# Designing a minibinder against a barstar domain protein

The target is a barstar (barnase inhibitor) domain-containing protein from Nocardioides.

Target sequence: MTVLADLLAGVTGPGAYRWPTAPASYDAARVVCVAGRAGWRVTRLVAGPLEGRADLVAALGEALGVSGLHGHNLDALEERVRALPARPPLLLVCDDWAALATEHPRATRGALRVVTAHDEAPTVVLLLGDGPDLDLPDLGRR

Starting binder: SMEAYEKMLEEIAKLDLPPEVRKLYEEFLKEVEGQKNEAIAFARVLDFAPEQIEESEESGDKESAEGFKKIMEVANRHLNKYIRENN

The two are predicted to dock like this:
Amino acid sequence: MTVLADLLAGVTGPGAYRWPTAPASYDAARVVCVAGRAGWRVTRLVAGPLEGRADLVAALGEALGVSGLHGHNLDALEERVRALPARPPLLLVCDDWAALATEHPRATRGALRVVTAHDEAPTVVLLLGDGPDLDLPDLGRR
Amino acid sequence: SMEAYEKMLEEIAKLDLPPEVRKLYEEFLKEVEGQKNEAIAFARVLDFAPEQIEESEESGDKESAEGFKKIMEVANRHLNKYIRENN
């Protein structure tokens, strides 16, 4: 089975994915390095300090490089994401997401859906380690 | 260039592995043959080994589990070197 390799080869496709069964040796920094060497545009999303929807929207806007974000709400984020020009896929890697997702599950799920919905500016979000289901697919499930 | 990955393969080839472990590993290598991206090639081995360890432990096959742990240890060491060299 080639779970991370399939993601890096483009087989997995855009979306937000959980990887609760990631090997212990795969921390976020290692995944970011490997993905970058594989040719991906990749960055780490730091979620530990985030305390709610507004913080999450701001962090995602920054990670995606959106301009003109005039509010830290899902509608504002969605408007800016839809306005992104076509680009190669972006990978966001996060291992400190569980606390935010537990406290604010609907906001987290909604923000992830918004940022991964643009077919011509695709984003993959990889959530490492245990955390709430969020009704997201898992890598390595079988 | 696949130089770092090939050095990992050479070291794994020298391991004293149970025949079943060697067979499954060689079948896996054949399945992933032809990969030109070194980082993806490393990722495939590091996806493969933990899955095999888990299956072996669930079936009570301790000898196979130890064999795949040796493969994973070698692969992790070479990946760490590869990461350091490429920053």

Every structure and outcome here reflects a computational prediction, not a laboratory measurement.

## The target's N-terminus and its arginines

Round 1. Scoring R44->T + I83->E suggests far better binding than the starting design. On binder helix 3, R44 lies against target T2 and A5, which the shorter threonine only grazes. On helix 4, I83 rests on target R30 and C33; glutamate keeps the C33 contact and adds a salt bridge to R30 and a backbone hydrogen bond to target R37. Binder A43 and D47 also gain backbone hydrogen bonds to target Y26, while binder N86 loses its bond to R37. Charge pairing plausibly helps, although neither edit is tested alone. This variant becomes the reference, the best design so far, on which new edits are made.

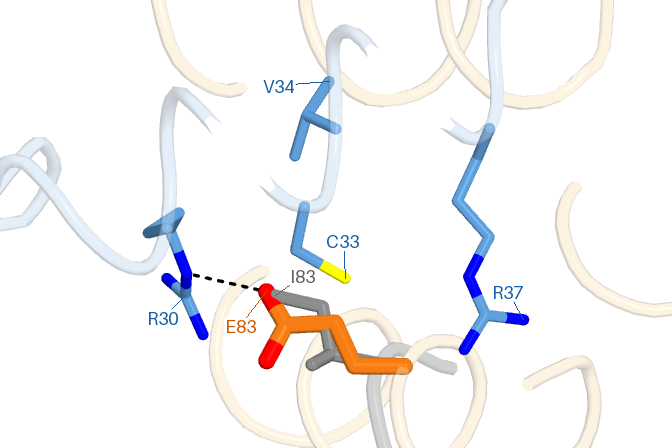
Binder I83->E beside target R30, C33, V34 and R37, with the old side chain gray, the new one orange and target residues blue. Here and below, any dashes link polar atoms that lie close in one sampled model; the discussion ignores those that don't recur across predictions.

Round 2. One would expect the T44->Y + N76->D variant to bind about as tightly as the reference. Tyrosine restores packing against target T2 and A5, and aspartate on helix 4 turns a hydrogen bond with target R30 into a salt bridge. Binder D47, however, loses its backbone bond to target Y26. Gains and losses may cancel, and neither edit is kept.

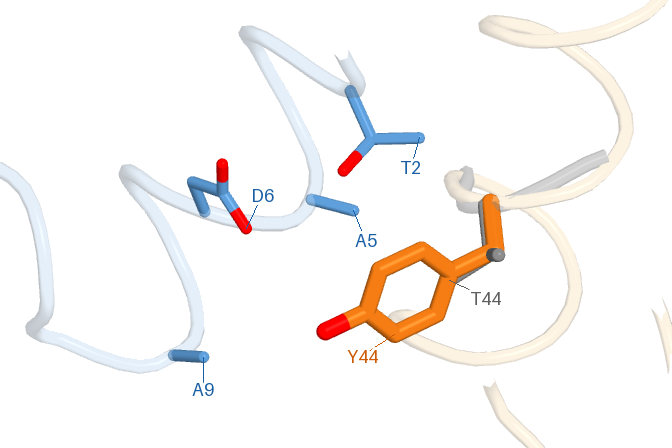
Binder T44->Y beside target T2, A5, D6 and A9.

Round 3. The N37->S + E51->R pair severely compromises predicted affinity and is dropped. Binder N37, in a loop, lies against target A38 and hydrogen bonds to its backbone, whereas serine hardly reaches it. On helix 3, E51 touches target R141; arginine gives up that contact and only brushes target M1. Both the lost hydrogen bond and repulsion between arginines could contribute.

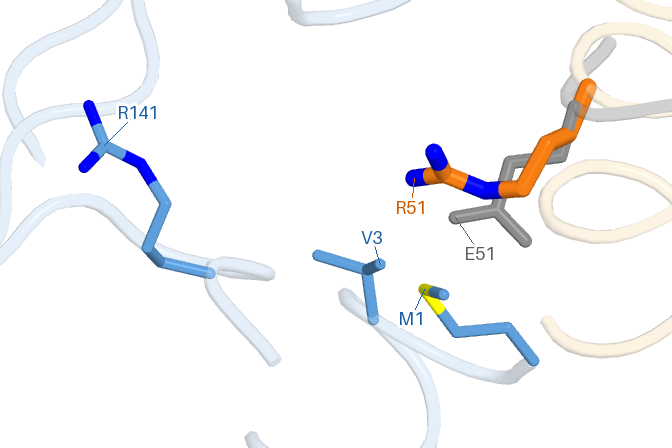
Binder E51->R beside target M1, V3 and R141.

Round 4. Scoring N80->D suggests much poorer binding, so the reference stands. This helix 4 residue trades a hydrogen bond to target R30 for a salt bridge, which looks attractive locally. Elsewhere, binder D47 loses both its packing and its backbone bond with target Y26. The new charge may shift how the binder sits, but the contacts do not fully explain so large a penalty.

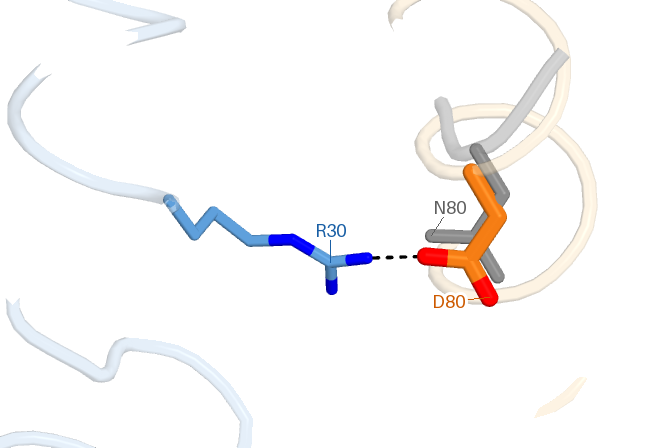
Binder N80->D beside target R30.

Round 5. The T44->Y variant is expected to bind more weakly than the reference and is set aside. The ring covers target T2 and A5, but binder I40 loses contact with A5, and binder D47 with target Y26. A bulky side chain may make its own contacts at its neighbors' expense. The comparison with round 2 suggests that N76->D offsets this cost there.

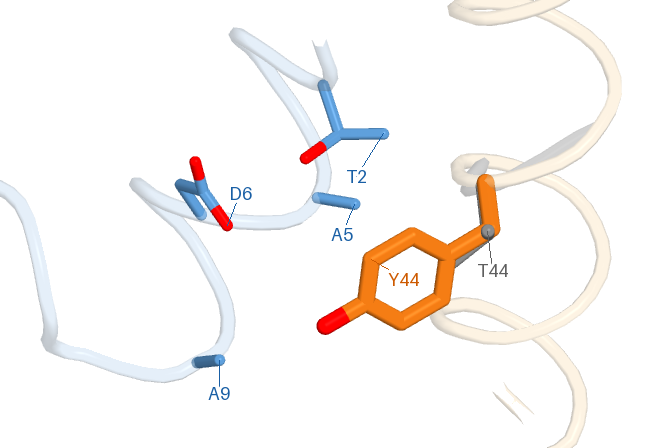
Binder T44->Y with target T2, A5, D6 and A9.

Round 6. The E51->D edit lowers predicted affinity and is not kept. Aspartate retains the negative charge and still touches target R141, so the contacts offer no clear explanation. In general, glutamate reaches farther and is more favorable in a helix, and either property might matter here.

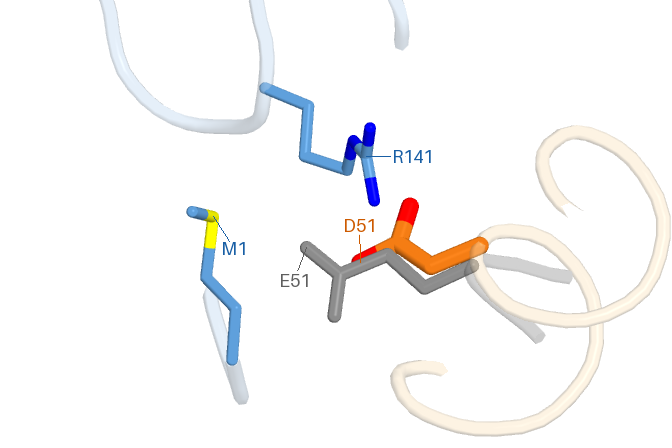
Binder E51->D beside target M1 and R141.

Round 7. Scoring T44->I + E83->V points to far poorer binding, and both edits are discarded. Isoleucine rests on target A5. Valine still touches target R30 and C33, but the salt bridge and the backbone bond to target R37 disappear. Binder N37 also lets go of target A38, and new helix 4 contacts with target S25 and Y26 do not make up the difference. The result fits a role for the charge of binder E83 without isolating it.

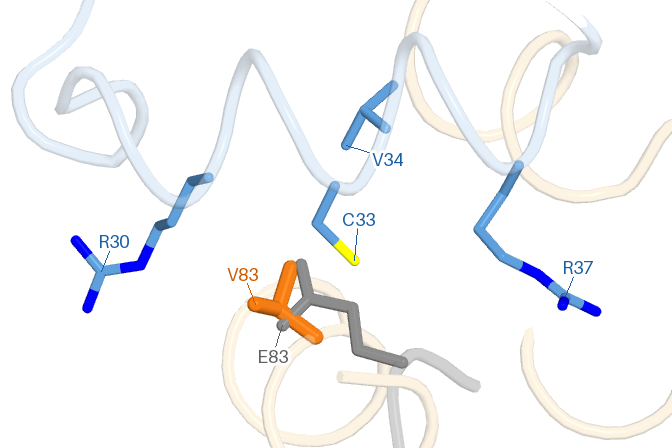
Binder E83->V beside target R30, C33, V34 and R37.

## The target's P23 loop and the neighboring helix

Round 8. One would expect the P50->I variant to bind far more tightly than the reference. Both residues sit against target P23, so the contact changes lie elsewhere: binder L46 and N76 now engage target S25, and binder E54 reaches target R141, while binder I40 and D47 give up some contacts. Proline lacks the backbone NH that a regular helix needs, so replacing it probably lets helix 3 settle differently along the target. This variant becomes the reference, carrying T44, I50 and E83.

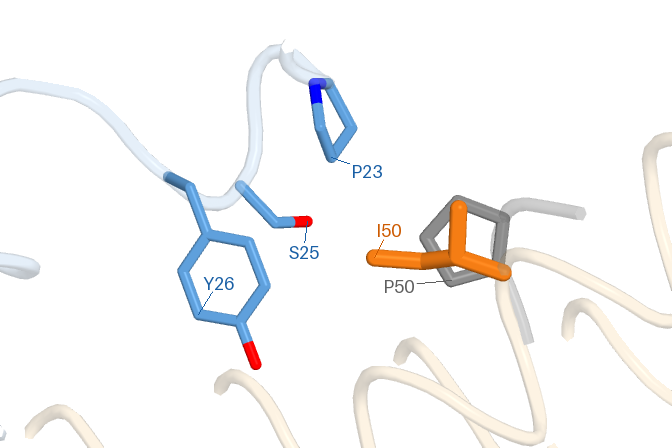
Binder P50->I beside target P23, S25 and Y26.

Round 9. On this new background, T44->Y + N76->D leaves predicted affinity about the same. Tyrosine again lies against target T2 and A5. Aspartate forms a salt bridge with target R30 but loses the asparagine's hydrogen bond to target S25. Added contacts from binder F28 to target T2 and from binder I50 to target Y26 bring no net benefit, and the reference stays.

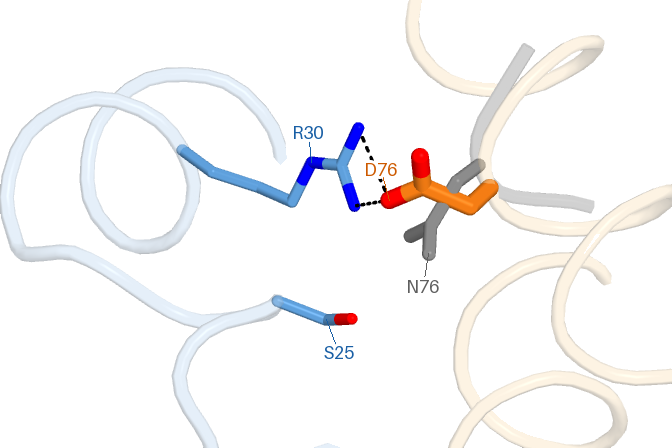
Binder N76->D beside target S25 and R30.

Round 10. Scoring N37->F + Y82->W suggests much poorer binding, and the pair is rejected. The binder cannot be placed reliably on the target, so only the old contacts can guide us. Phenylalanine has no polar group to replace the bond from binder N37 to the backbone of target A38. Tryptophan may be too large where Y82, on helix 4, meets target R37. Either edit could be responsible.

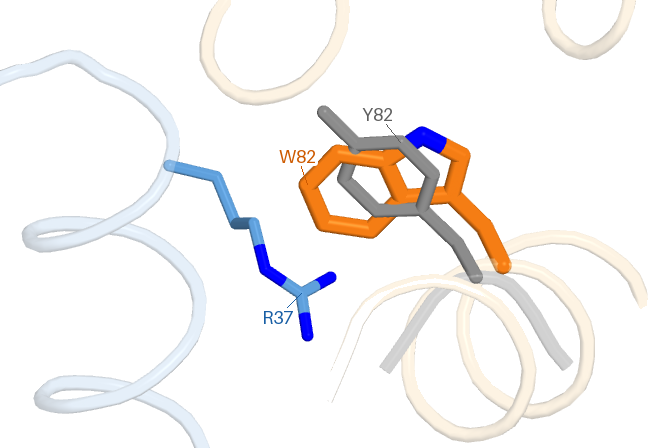
Binder Y82->W beside target R37.

Round 11. The V74->A variant is expected to bind more weakly than the reference, so valine stays. Neither residue at this helix 4 position makes a lasting contact with the target, and the interface does not explain the result. One possibility is that the smaller alanine loosens the binder's own packing, which holds its binding helices in place.

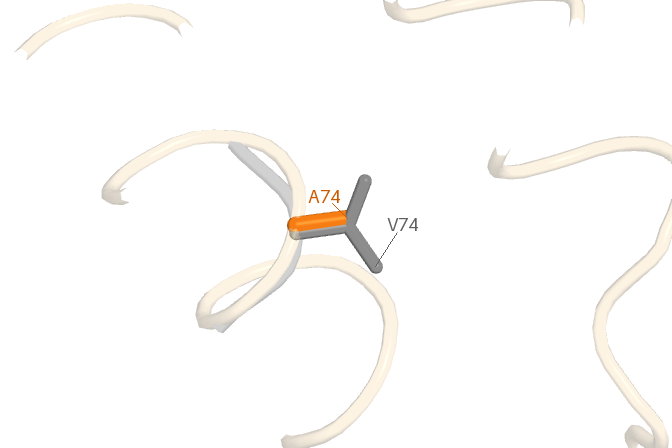
Binder V74->A, with no target residue near enough to be drawn.

Round 12. The I50->D + N76->D pair sharply reduces modelled affinity and is dropped. Binder D50 still touches target P23, but now sets a charge against a nonpolar ring. Binder D76 forms its salt bridge to target R30, while both it and binder L46 lose target S25. Because N76->D is tolerated in rounds 2 and 9, suspicion falls on D50, which is costly to strip of water and also a poor helix former.

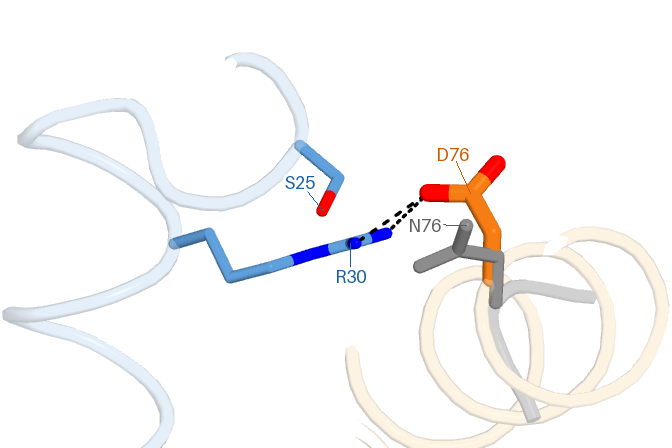
Binder N76->D with target S25 and R30.

Round 13. Scoring Y82->F suggests essentially unchanged binding. Phenylalanine preserves both the packing against target R37 and the backbone hydrogen bond to it. The tyrosine hydroxyl therefore seems dispensable, with the ring and main chain doing the work. The reference keeps Y82.

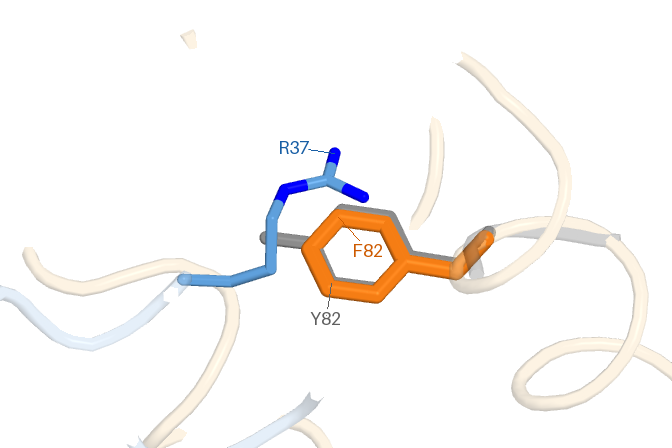
Binder Y82->F beside target R37.

Round 14. One would expect N76->D + N80->D to give about the same binding as the reference, which remains in place. Both aspartates form salt bridges with target R30, and D76 keeps the hydrogen bond to target S25, while binder E51 loses its packing against target R141. The large penalty of round 4 does not recur, but both the background and the accompanying edit differ. Extra charge around R30, already paired with binder E83, seems to add little here.

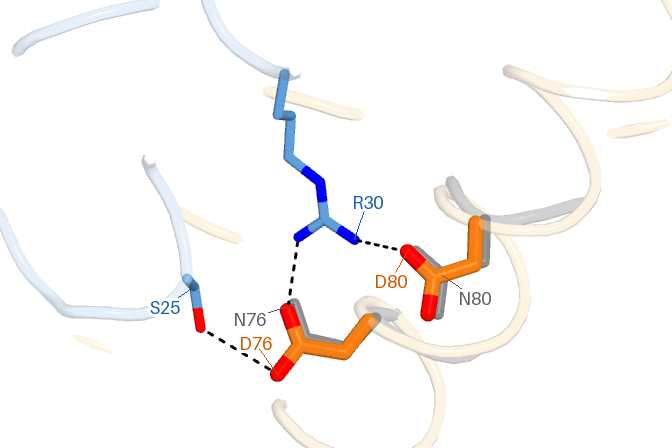
Binder N76->D + N80->D beside target S25 and R30.

## The contact faces of binder helices 3 and 4

Round 15. The I40->V + F48->Q pair greatly weakens predicted affinity and is discarded. No dependable bound arrangement emerges. In the reference, I40 on helix 3 fits against target L8 and A38, a nonpolar patch that valine may fill less well. Binder F48 only grazes target T2, so a polar glutamine there might instead disturb the binder's fold. The two effects cannot be separated.

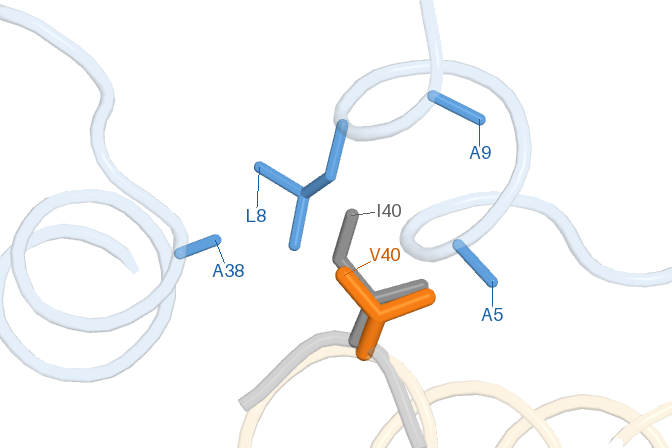
Binder I40->V beside target A5, L8, A9 and A38.

Round 16. Scoring I50->L + N86->L indicates little change in binding, and neither edit is adopted. Binder L50 keeps the contact with target P23 and also reaches Y26. In the binder's terminal loop, L86 lies against target R37, which asparagine scarcely touches, while binder E51 loses its packing on target R141. Position 50 appears to accept either of these nonpolar, helix-compatible side chains.

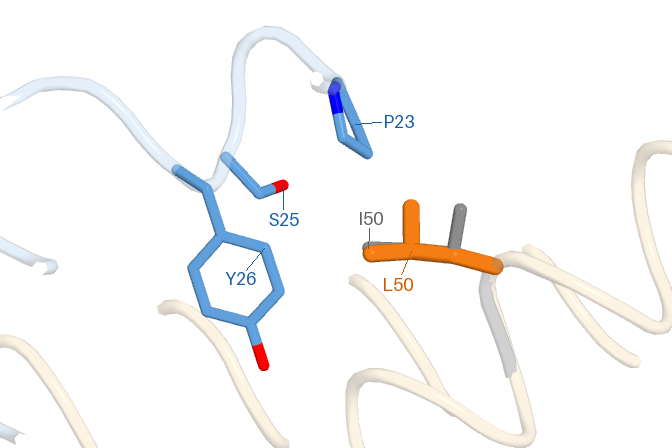
Binder I50->L beside target P23, S25 and Y26.

Round 17. The D47->M + L79->V variant is expected to bind far more weakly and is rejected; its position on the target is uncertain. In the reference, binder D47 hydrogen bonds to target Y26 and to the backbone of target V3, L4 and A5. Those backbone groups begin a helix, where exposed NH groups suit a carboxylate, and methionine cannot offer the same cap. Valine also shortens binder L79, which leans on target R30, so the loss cannot be assigned to D47 alone.

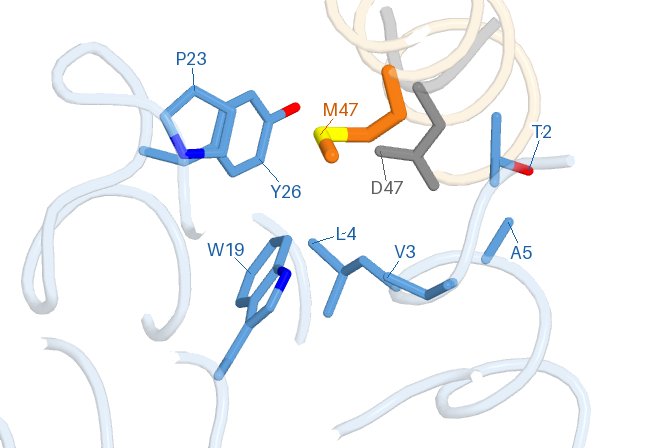
Binder D47->M beside target T2, V3, L4, A5 and Y26.

Round 18. The E83->V + E85->I pair strongly compromises computed affinity and is not kept. Valine touches target C33 and V34 but gives up the salt bridge to R30 and the backbone bond to R37. Binder E85, also on helix 4, only skims target R37, and isoleucine there makes no consistent contact. Read alongside round 7, this makes the loss of E83 the likelier cause.

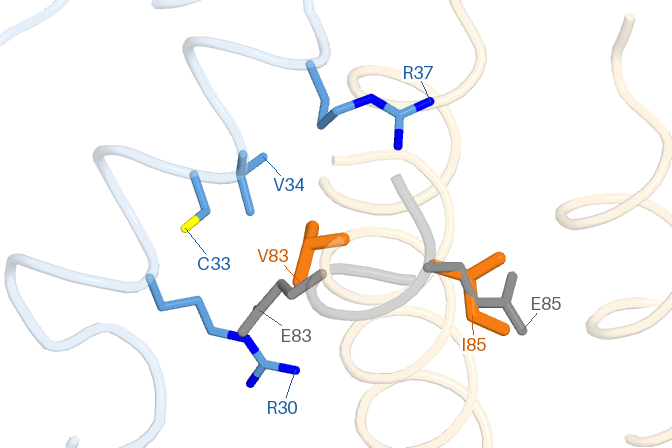
Binder E83->V + E85->I beside target R30, C33, V34 and R37.

Round 19. Scoring L79->Q suggests far poorer binding, so leucine stays. In the reference, this helix 4 residue rests on target R30; with glutamine, the model finds no trustworthy placement for the binder. Arginine has a nonpolar stem beneath its charged tip, and leucine plausibly covers it in a way that a polar amide cannot. As a single edit, this ties the loss directly to position 79.

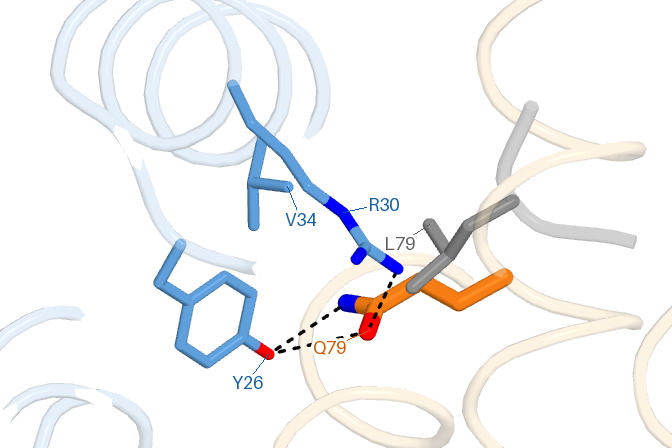
Binder L79->Q beside target Y26, R30 and V34.

## The interface as a whole

The best design comes from round 8. It carries R44->T + P50->I + I83->E and is predicted to bind far better than the start, with a confidently modelled interface.

Final binder: SMEAYEKMLEEIAKLDLPPEVRKLYEEFLKEVEGQKNEAIAFATVLDFAIEQIEESEESGDKESAEGFKKIMEVANRHLNKYERENN

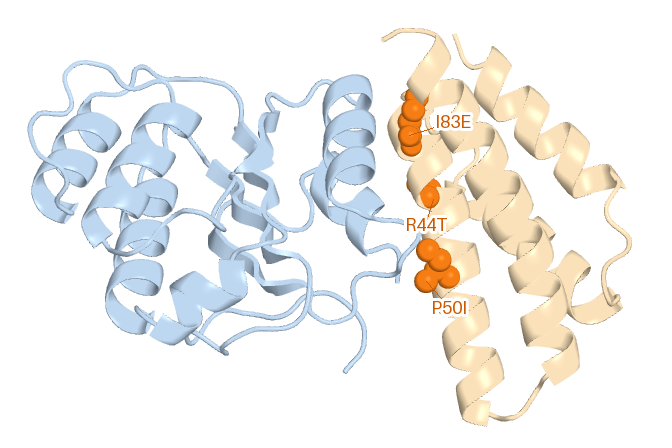
The final complex, with the target pale blue, the binder pale orange and side chains that differ from the start shown as orange spheres.

On binder helix 3, the predictions favor isoleucine, or probably leucine, at position 50 against target P23, a small threonine at 44, and glutamate at 51. In the final model, binder E51, E54, E55 and E58 all form salt bridges with target R141. The predictions also support keeping binder D47 as a cap for the target's first helix, I40 on target L8 and A38, and loop residue N37 on the A38 backbone, although these are tested only in paired edits.

On binder helix 4, they favor meeting target R30 with both a nonpolar L79 and an acidic E83. Asparagines suffice at binder positions 76 and 80, and either tyrosine or phenylalanine at 82 suits target R37.

The predictions argue against proline or aspartate at binder position 50, aspartate at 51, alanine at 74, glutamine at 79 and valine at 83, and against T44->Y or N80->D alone. An added contact or salt bridge is not enough by itself: the favored designs combine suitable chemistry with side chains likely to keep the binder's helices well formed.